Nanobody recognition of a helix-turn-helix domain from Halapricum

A surface that mixes small nonpolar side chains with charges of both signs poses a problem for any binder, which must cover the nonpolar parts without stranding a charge away from water or a partner. The HTH bat-type domain-containing protein from Halapricum presented such a surface to a nanobody.

Target sequence: MDDASVSIDAVSWTDSGPHVVPVDSVTAAQQATARYAVACGYYDDPRRAHLADIAAEFDRSKSAISQRLSAVERQLVRSFVDASDDPNDRIEC

Starting nanobody: QVQLVESGGGLVQAGGSLRLSCVVSGSAFSFRVVGWYRQAPGKQRELVAAITAGGSAFYVDSVKGRFTISKDNAKKTVYLQMNSLKPEDTADYFCNLEIDSSGDGIVWGQGTQVTVSS

The predicted pose of the binder on its target:
């Protein structure tokens, strides 16, 4: 990945170098679930689909799908913050 | 325990076609997510296509329109139809199965080599 960015929605630079979301670390199940969730409108505002709709497509419980989506979301948010994080402005909780 | 056997690879001319098969054996009750991955020499394994329990198929951009993933639940087999093959498709191809609550999470096969000559 020598390209400056994967997308304007996932990557930013704080030290003049490109940083990308590591899509290849996402399992087939995680990627399929996230792609389906986007396509069916689960992430729309207002939502066009609900957790139960995704669970039915994947033959999993709602809780299993919720946990899987949370894991994907966690990876994406951490990657986004890490790509945009300025070491001199780190927030301490 | 669940086992996966890939087959159908081989040497093919650019523009040609191959159909890969992934046969699942063992006590798997039903497919959930099945993925095809590929790994070229010196490269990381990358997702190529996936199919859900409900039958929705997903592809990476580099293979859209050329590859088709499908499954036959009765035969416990997942297929990857590869058309309009290009030299950059040369790789070991692996199927991968999501396993519910078995403790494995993901099961890999041994792979099948695809070589596309120009």
């Amino acid at each position: 990945m020598d390209d400056a960015s994967v997308s304007i929605d996932a990557v930013s630079w704080t030290d003049s170098g490109p940083h990308v979301v590591p899509v290849d670390s996402v399992t087939a199940a995680q990627q399929a679930t996230a792609r389906y969730a986007v396509a069916c409108g689960y992430y729309d505002d207002p939502r066009r689909a609900h957790l139960a709709d995704i669970a039915a497509e994947f033959d999993r419980s709602k809780s299993a799908i919720s946990q899987r989506l949370s894991a994907v979301e966690r990876q994406l948010v951490r990657s986004f913050v890490d790509a945009s994080d300025d070491p001199n402005d780190r927030i301490e909780c | 325990q669940v086992q996966l056997v890939e087959s159908g690879g081989g040497l093919v001319q650019a523009g040609g076609s191959l159909r890969l098969s992934c046969v699942v054996s063992g006590s798997a009750f039903s497919f959930r997510v099945v993925g095809w991955y590929r790994q070229a020499p010196g490269k990381q394994r990358e997702l190529v296509a996936a199919i859900t329990a409900g039958g929705s198929a997903f592809y990476v951009d580099s293979v859209k329109g050329r590859f088709t993933i499908s499954k036959d639940n009765a035969k416990k087999t997942v297929y990857l139809q590869m058309n309009s093959l290009k030299p950059e498709d040369t790789a070991d191809y692996f199927c991968n199965l999501e396993i519910d609550s078995s403790g494995d999470g993901i099961v890999w096969g041994q792979g099948t080599q695809v070589t596309v000559s120009s």

Residues were numbered sequentially along each chain, not by an antibody convention. All structures and binding outcomes here were computed, and none was measured.

The site included the target's helical Ala28, Ala29, Ala32 and Phe58, along with acidic Glu57 and Asp59 and basic Arg35, Arg60 and Arg68. Each variant was compared with the parent, the best design up to that point.

1. Mutating the nanobody's Asp100 to Tyr, in CDR3, was predicted to weaken binding. The aspartate had formed a salt bridge with the target's Arg60, whereas tyrosine offered it only a backbone hydrogen bond. Losing the charge pair probably accounted for the decline in this parent.

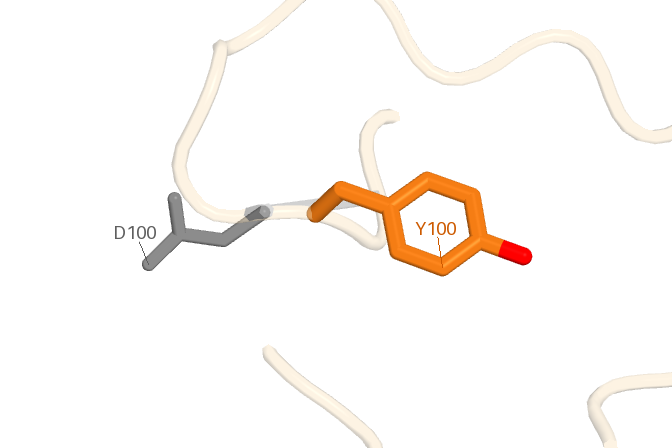
Asp100 to Tyr, with the old binder laid onto the new pose and no target residue near enough to draw; close-ups show old side chains in gray, new ones in orange and target residues in blue. In every panel, a dashed line is a polar contact in that particular model; the text follows the consensus of the predictions, so the two can differ.

2. A variant combining Gly35 to Tyr in CDR1 with Ile106 to Leu in CDR3 ranked far lower. Gly35 had grazed the target's Ala28, and Ile106 had rested against its Thr27. The variant could not be placed reliably. An aromatic ring may not have fitted where glycine sat, but the mutations were not separated.

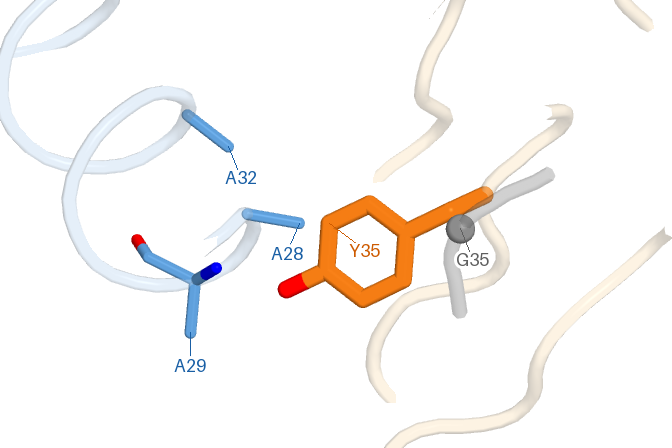
Gly35 to Tyr, with the target's Ala28, Ala29 and Ala32.

3. Gly54 to Ile in CDR2, together with Ile99 to Thr in CDR3, was predicted to weaken binding greatly. Gly54 had hydrogen-bonded to the target's Glu57, backbone to backbone, while Ile99 had only brushed its Arg60. No dependable complex emerged. Branched isoleucine may have disfavored a loop shape open to glycine, although either mutation could have been responsible.

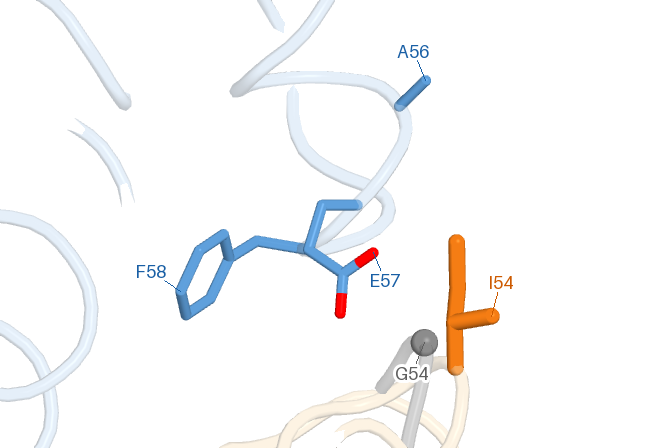
Gly54 to Ile, with the target's Ala56, Glu57 and Phe58.

4. Changing CDR3's Glu98 to Lys sent the design far down the ranking. Glutamate had lain against the target's Ala29 and Arg60 and formed salt bridges with Arg60 and Arg68. With lysine the binding mode became uncertain, most likely because a positive charge now faced the arginines that the acid had paired with.

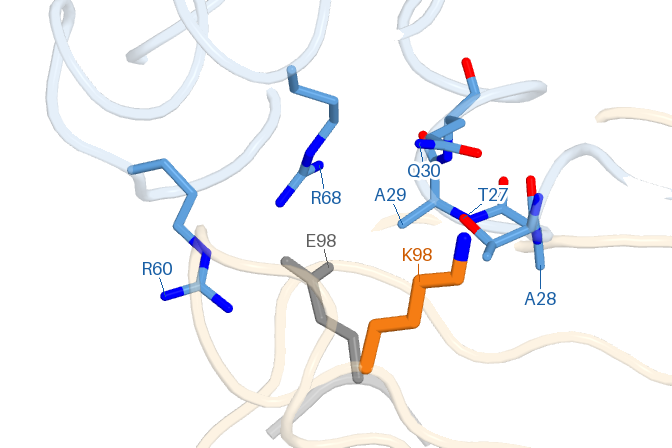
Glu98 to Lys, laid onto the earlier pose, with the target's Ala29, Arg60 and Arg68.

5. With Phe58 to Glu in CDR2 and Asn96 to Phe in CDR3, predicted binding was much weaker. The nanobody's Phe58 had covered the target's Ala32, Arg35 and Tyr36, and Asn96 had lightly touched its Ala28. No trustworthy arrangement was found. Loss of the ring's nonpolar surface and crowding at position 96 were both plausible causes.

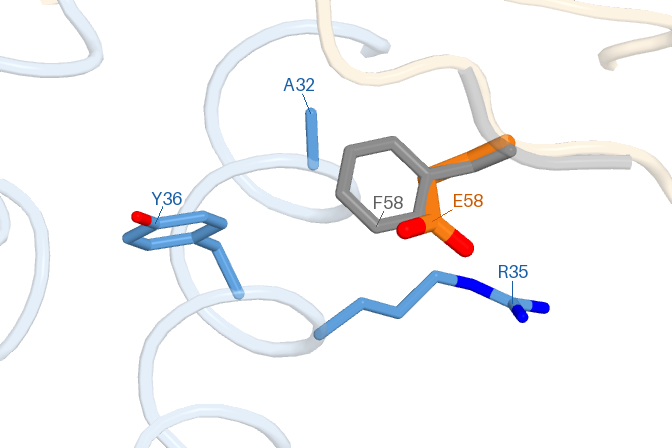
Phe58 to Glu, laid onto the earlier pose, with the target's Ala32, Arg35 and Tyr36.

6. Pairing the nanobody's Phe58 to Met with Asp100 to Val also ranked lower. The variant gave up both the ring beside the target's Ala32, Arg35 and Tyr36 and the acid paired with its Arg60. Methionine is nonpolar but lacks a flat, rigid face. The complex was too uncertain to show which loss mattered more.

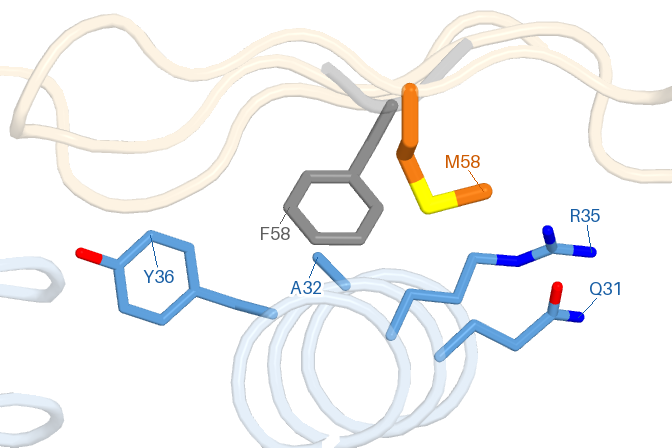
Phe58 to Met, with the target's Gln31, Ala32, Arg35 and Tyr36.

7. Ser56 to Tyr, in CDR2, left the ranking about level, and the parent was kept. Tyrosine lost serine's side-chain hydrogen bond to the target's Glu57, kept the backbone one, and lay against Arg35, Tyr36 and Glu57. The nanobody's Gly55 gained a backbone hydrogen bond to Glu57, while its Phe58 exchanged contact with Tyr36 for Gln31. Gains and losses apparently balanced.

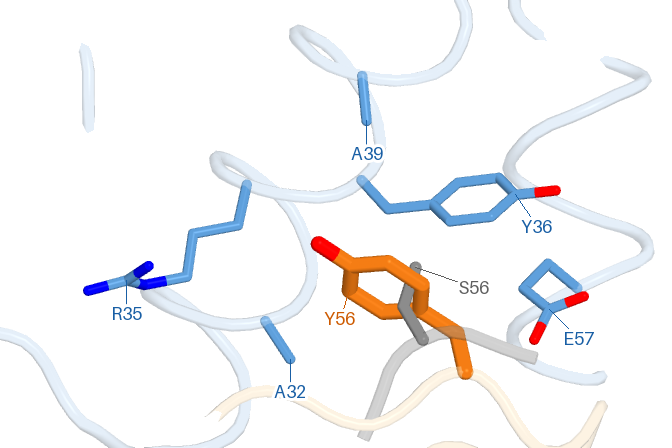
Ser56 to Tyr, with the target's Arg35, Tyr36 and Glu57.

8. Val33 to Lys in CDR1, made with Ser56 to Leu in CDR2, ranked far below the parent. Val33 had nestled among the target's Ala28, Ala29 and Phe58, and Ser56 had hydrogen-bonded to its Glu57. No convincing complex formed in the model. Burying lysine's charge in that nonpolar patch seemed the likelier cost, though leucine's share was unknown.

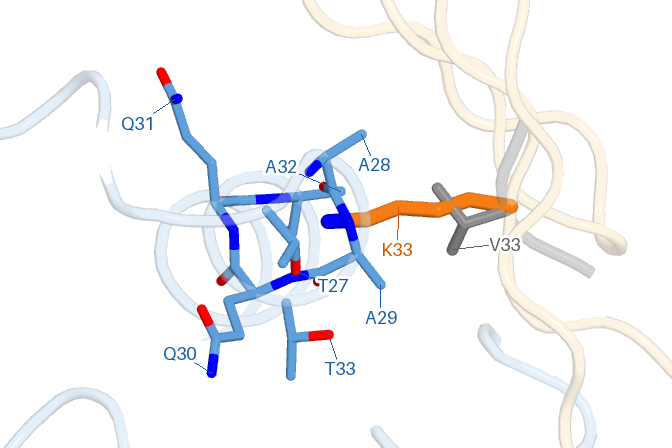
Val33 to Lys, laid onto the earlier pose, with the target's Ala28, Ala29 and Ala32.

9. The nanobody mutations Val33 to Ile and Glu98 to Met were together predicted to weaken binding sharply. Isoleucine added bulk by the target's alanines, and methionine removed the charge that had engaged its Arg60 and Arg68. The binding geometry was left unresolved. The result fitted a need for an acid at position 98, without excluding a tight size limit at 33.

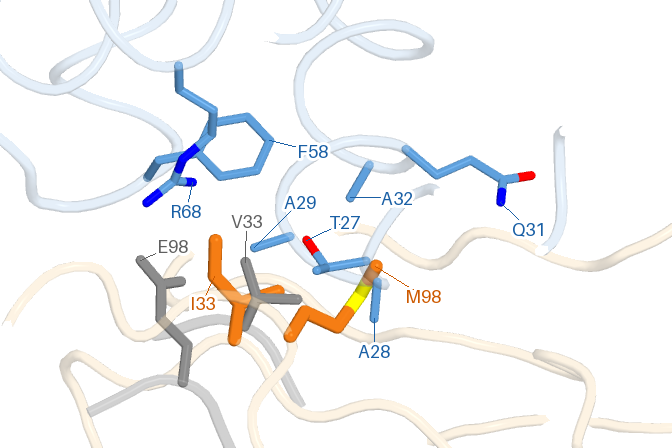
Val33 to Ile and Glu98 to Met, laid onto the earlier pose, with the target's Ala28, Ala29, Phe58 and Arg68.

10. Arg32 to Ser in CDR1 and Ser56 to Trp in CDR2 ranked higher, and this variant became the parent. Arg32 had formed a salt bridge and a hydrogen bond with the target's Asp59 but held its positive charge close to Arg60. Serine still touched Arg60 and hydrogen-bonded to the backbone of the target's Phe58. Tryptophan spread across Arg35, Tyr36 and Glu57, keeping only the backbone hydrogen bond to Glu57. The nanobody shifted: its Val33 reached Ala32, its Phe58 traded Tyr36 for Gln31, and its Glu98 lost the salt bridge to Arg60. Relieved repulsion, the broad ring or both may have produced the gain.

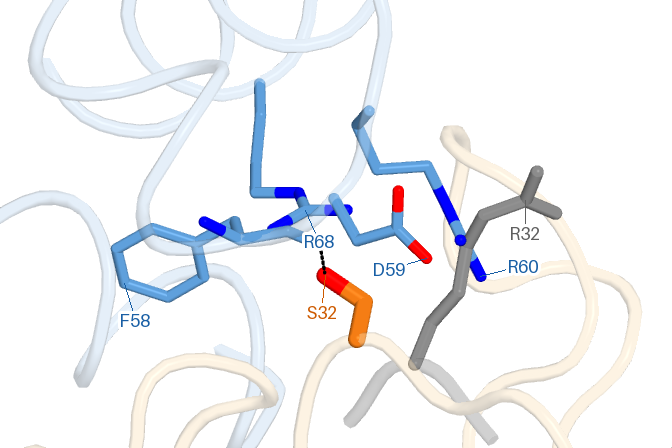
Arg32 to Ser, with the target's Phe58, Asp59, Arg60 and Arg68.

11. Phe58 to Val in CDR2, accompanied by Ser101 to Lys in CDR3, was predicted to weaken binding. The smaller valine kept contact with the target's Ala32 and Arg35 but missed Gln31. Serine had skimmed Arg60, Ala64 and Arg68, whereas lysine skimmed only Arg60, to which the nanobody's Asp100 gained a backbone hydrogen bond. Reduced coverage and a positive charge near arginine could each have hurt.

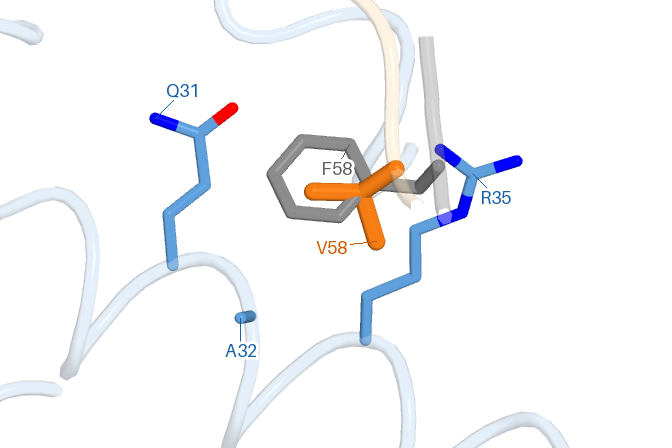
Phe58 to Val, with the target's Gln31, Ala32 and Arg35.

12. The single mutation Thr52 to Glu, in CDR2, ranked much lower. Threonine had hydrogen-bonded to the target's Glu57 and fitted against both it and Phe58. The variant found no credible placement, probably because a longer, negative side chain had replaced a compact hydrogen-bond donor beside an acid.

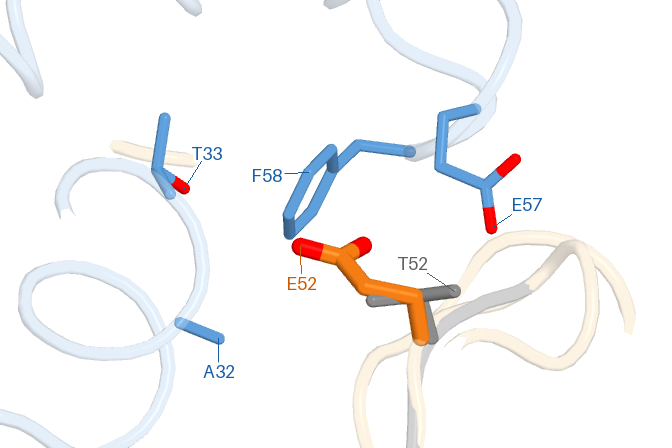
Thr52 to Glu, laid onto the earlier pose, with the target's Glu57 and Phe58.

13. Predicted binding fell steeply with Trp56 to Val and Phe58 to Tyr, both in CDR2. The parent's rings had together covered the target's Gln31, Ala32, Arg35, Tyr36 and Glu57, and the variant's own contacts could not be established. Valine offered much less surface and tyrosine added a hydroxyl needing a partner, so either might have been at fault.

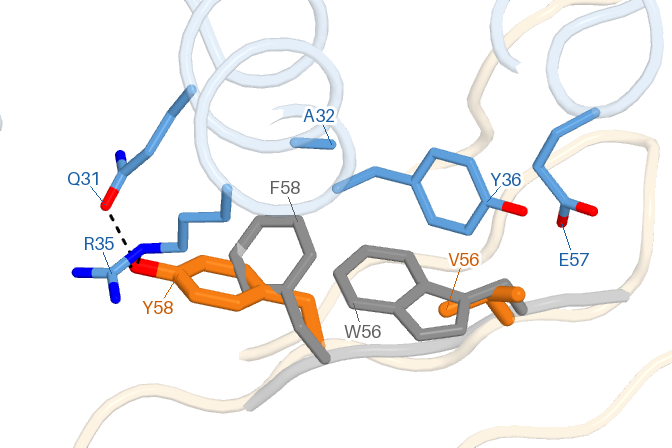
Trp56 to Val and Phe58 to Tyr, with the target's Gln31, Ala32, Arg35, Tyr36 and Glu57.

14. Asp100 to Tyr and Ile106 to Ser, both in CDR3, ranked about the same as the parent and were not retained. Position 100 only grazed the target's Arg60 before and after, and serine lost isoleucine's steady contact with Thr27. Tyrosine may have been tolerated this time because Asp100 no longer had a salt bridge to lose.

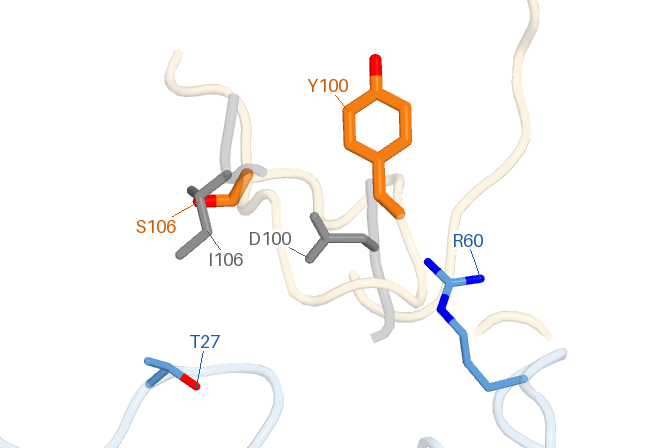
Asp100 to Tyr and Ile106 to Ser, with the target's Thr27 and Arg60.

15. On its own, CDR3's Ile106 to Glu was predicted to strengthen binding, and it was carried forward. Glutamate rested against the target's Thr27 just as isoleucine had, so the contacts did not explain the gain. A polar group may simply have suited this spot.

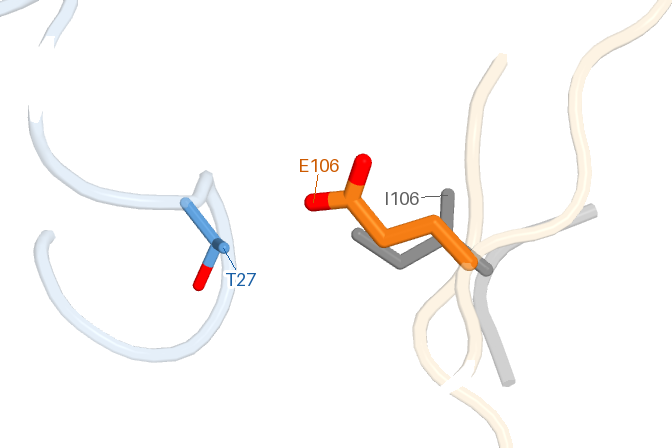
Ile106 to Glu, with the target's Thr27.

16. Asp100 to Leu with Ser101 to Glu, both in CDR3, ranked higher and gave the next parent. Aspartate had brushed the target's Arg60, and leucine made no lasting contact. Where serine had skimmed Arg60 and Ala64, glutamate lay against Arg60 and made a backbone hydrogen bond to Arg68. Further along the loop, Ser102 met the target's Gln67, Gly103 hydrogen-bonded through its backbone to Thr27, and Asp104 hydrogen-bonded to Gln30, although CDR2's Ala53 lost touch with the target's Phe58. The pair seemed to seat CDR3 more fully, but neither mutation could be credited alone.

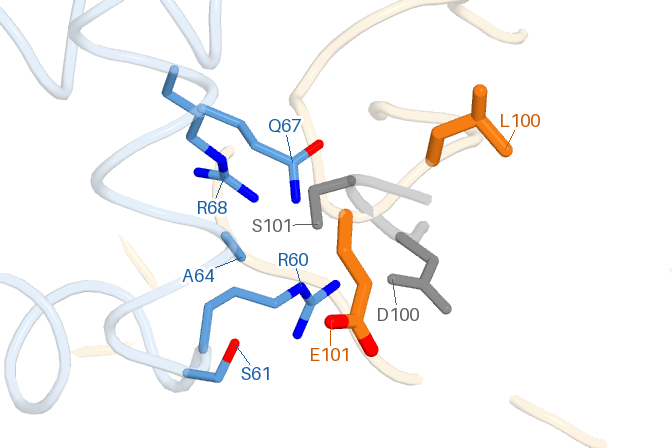
Asp100 to Leu and Ser101 to Glu, with the target's Arg60, Ala64, Gln67 and Arg68.

17. Gly55 to Asp and Phe58 to Lys, both in CDR2, ranked far lower. Gly55 had made a backbone hydrogen bond to the target's Glu57, and the nanobody's Phe58 had covered Gln31, Ala32 and Arg35. The complex could no longer be modelled with confidence. Each mutation would have put like charges close together, aspartate near Glu57 and lysine near Arg35, which may explain the fall.

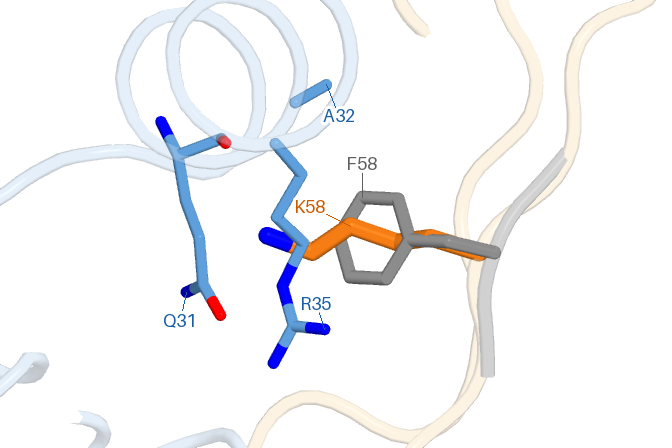
Phe58 to Lys, laid onto the earlier pose, with the target's Gln31, Ala32 and Arg35.

The best design was variant 16, which carried Arg32 to Ser, Ser56 to Trp, Asp100 to Leu, Ser101 to Glu and Ile106 to Glu. It ranked far above the starting nanobody, and its interface was predicted with confidence.

Final nanobody: QVQLVESGGGLVQAGGSLRLSCVVSGSAFSFSVVGWYRQAPGKQRELVAAITAGGWAFYVDSVKGRFTISKDNAKKTVYLQMNSLKPEDTADYFCNLEILESGDGEVWGQGTQVTVSS

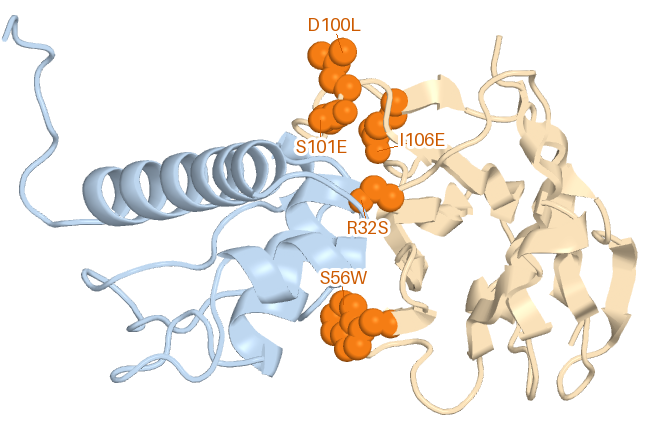
The final complex, with the target in pale blue, the nanobody in pale orange and side chains that differ from the start as orange spheres.

The predictions favored a compact nonpolar residue at nanobody position 33, over the target's alanines and Phe58, with framework Tyr37 hydrogen-bonded to the backbone of Ala28. In CDR2 they favored Thr52, Gly54 and Gly55 as hydrogen-bonding partners for the target's Glu57, and Trp56 and Phe58 as rings over the helix bearing Arg35. Every variant that replaced the nanobody's Phe58 ranked lower, though each carried a second mutation.

Toward the target's Arg60 and Arg68, the predictions favored acidic or small neutral residues: Glu98, which bridged both in the final model, with Glu101 and Ser32 alongside. They also favored Glu106 beside Thr27, where it ended up hydrogen-bonded to the backbone of Ala28. The clearest things to avoid were a positive charge at position 98 and an acid at 52. Paired mutations suggested, less firmly, avoiding charge at 33, 55 and 58, and bulk in place of Gly35 or Gly54.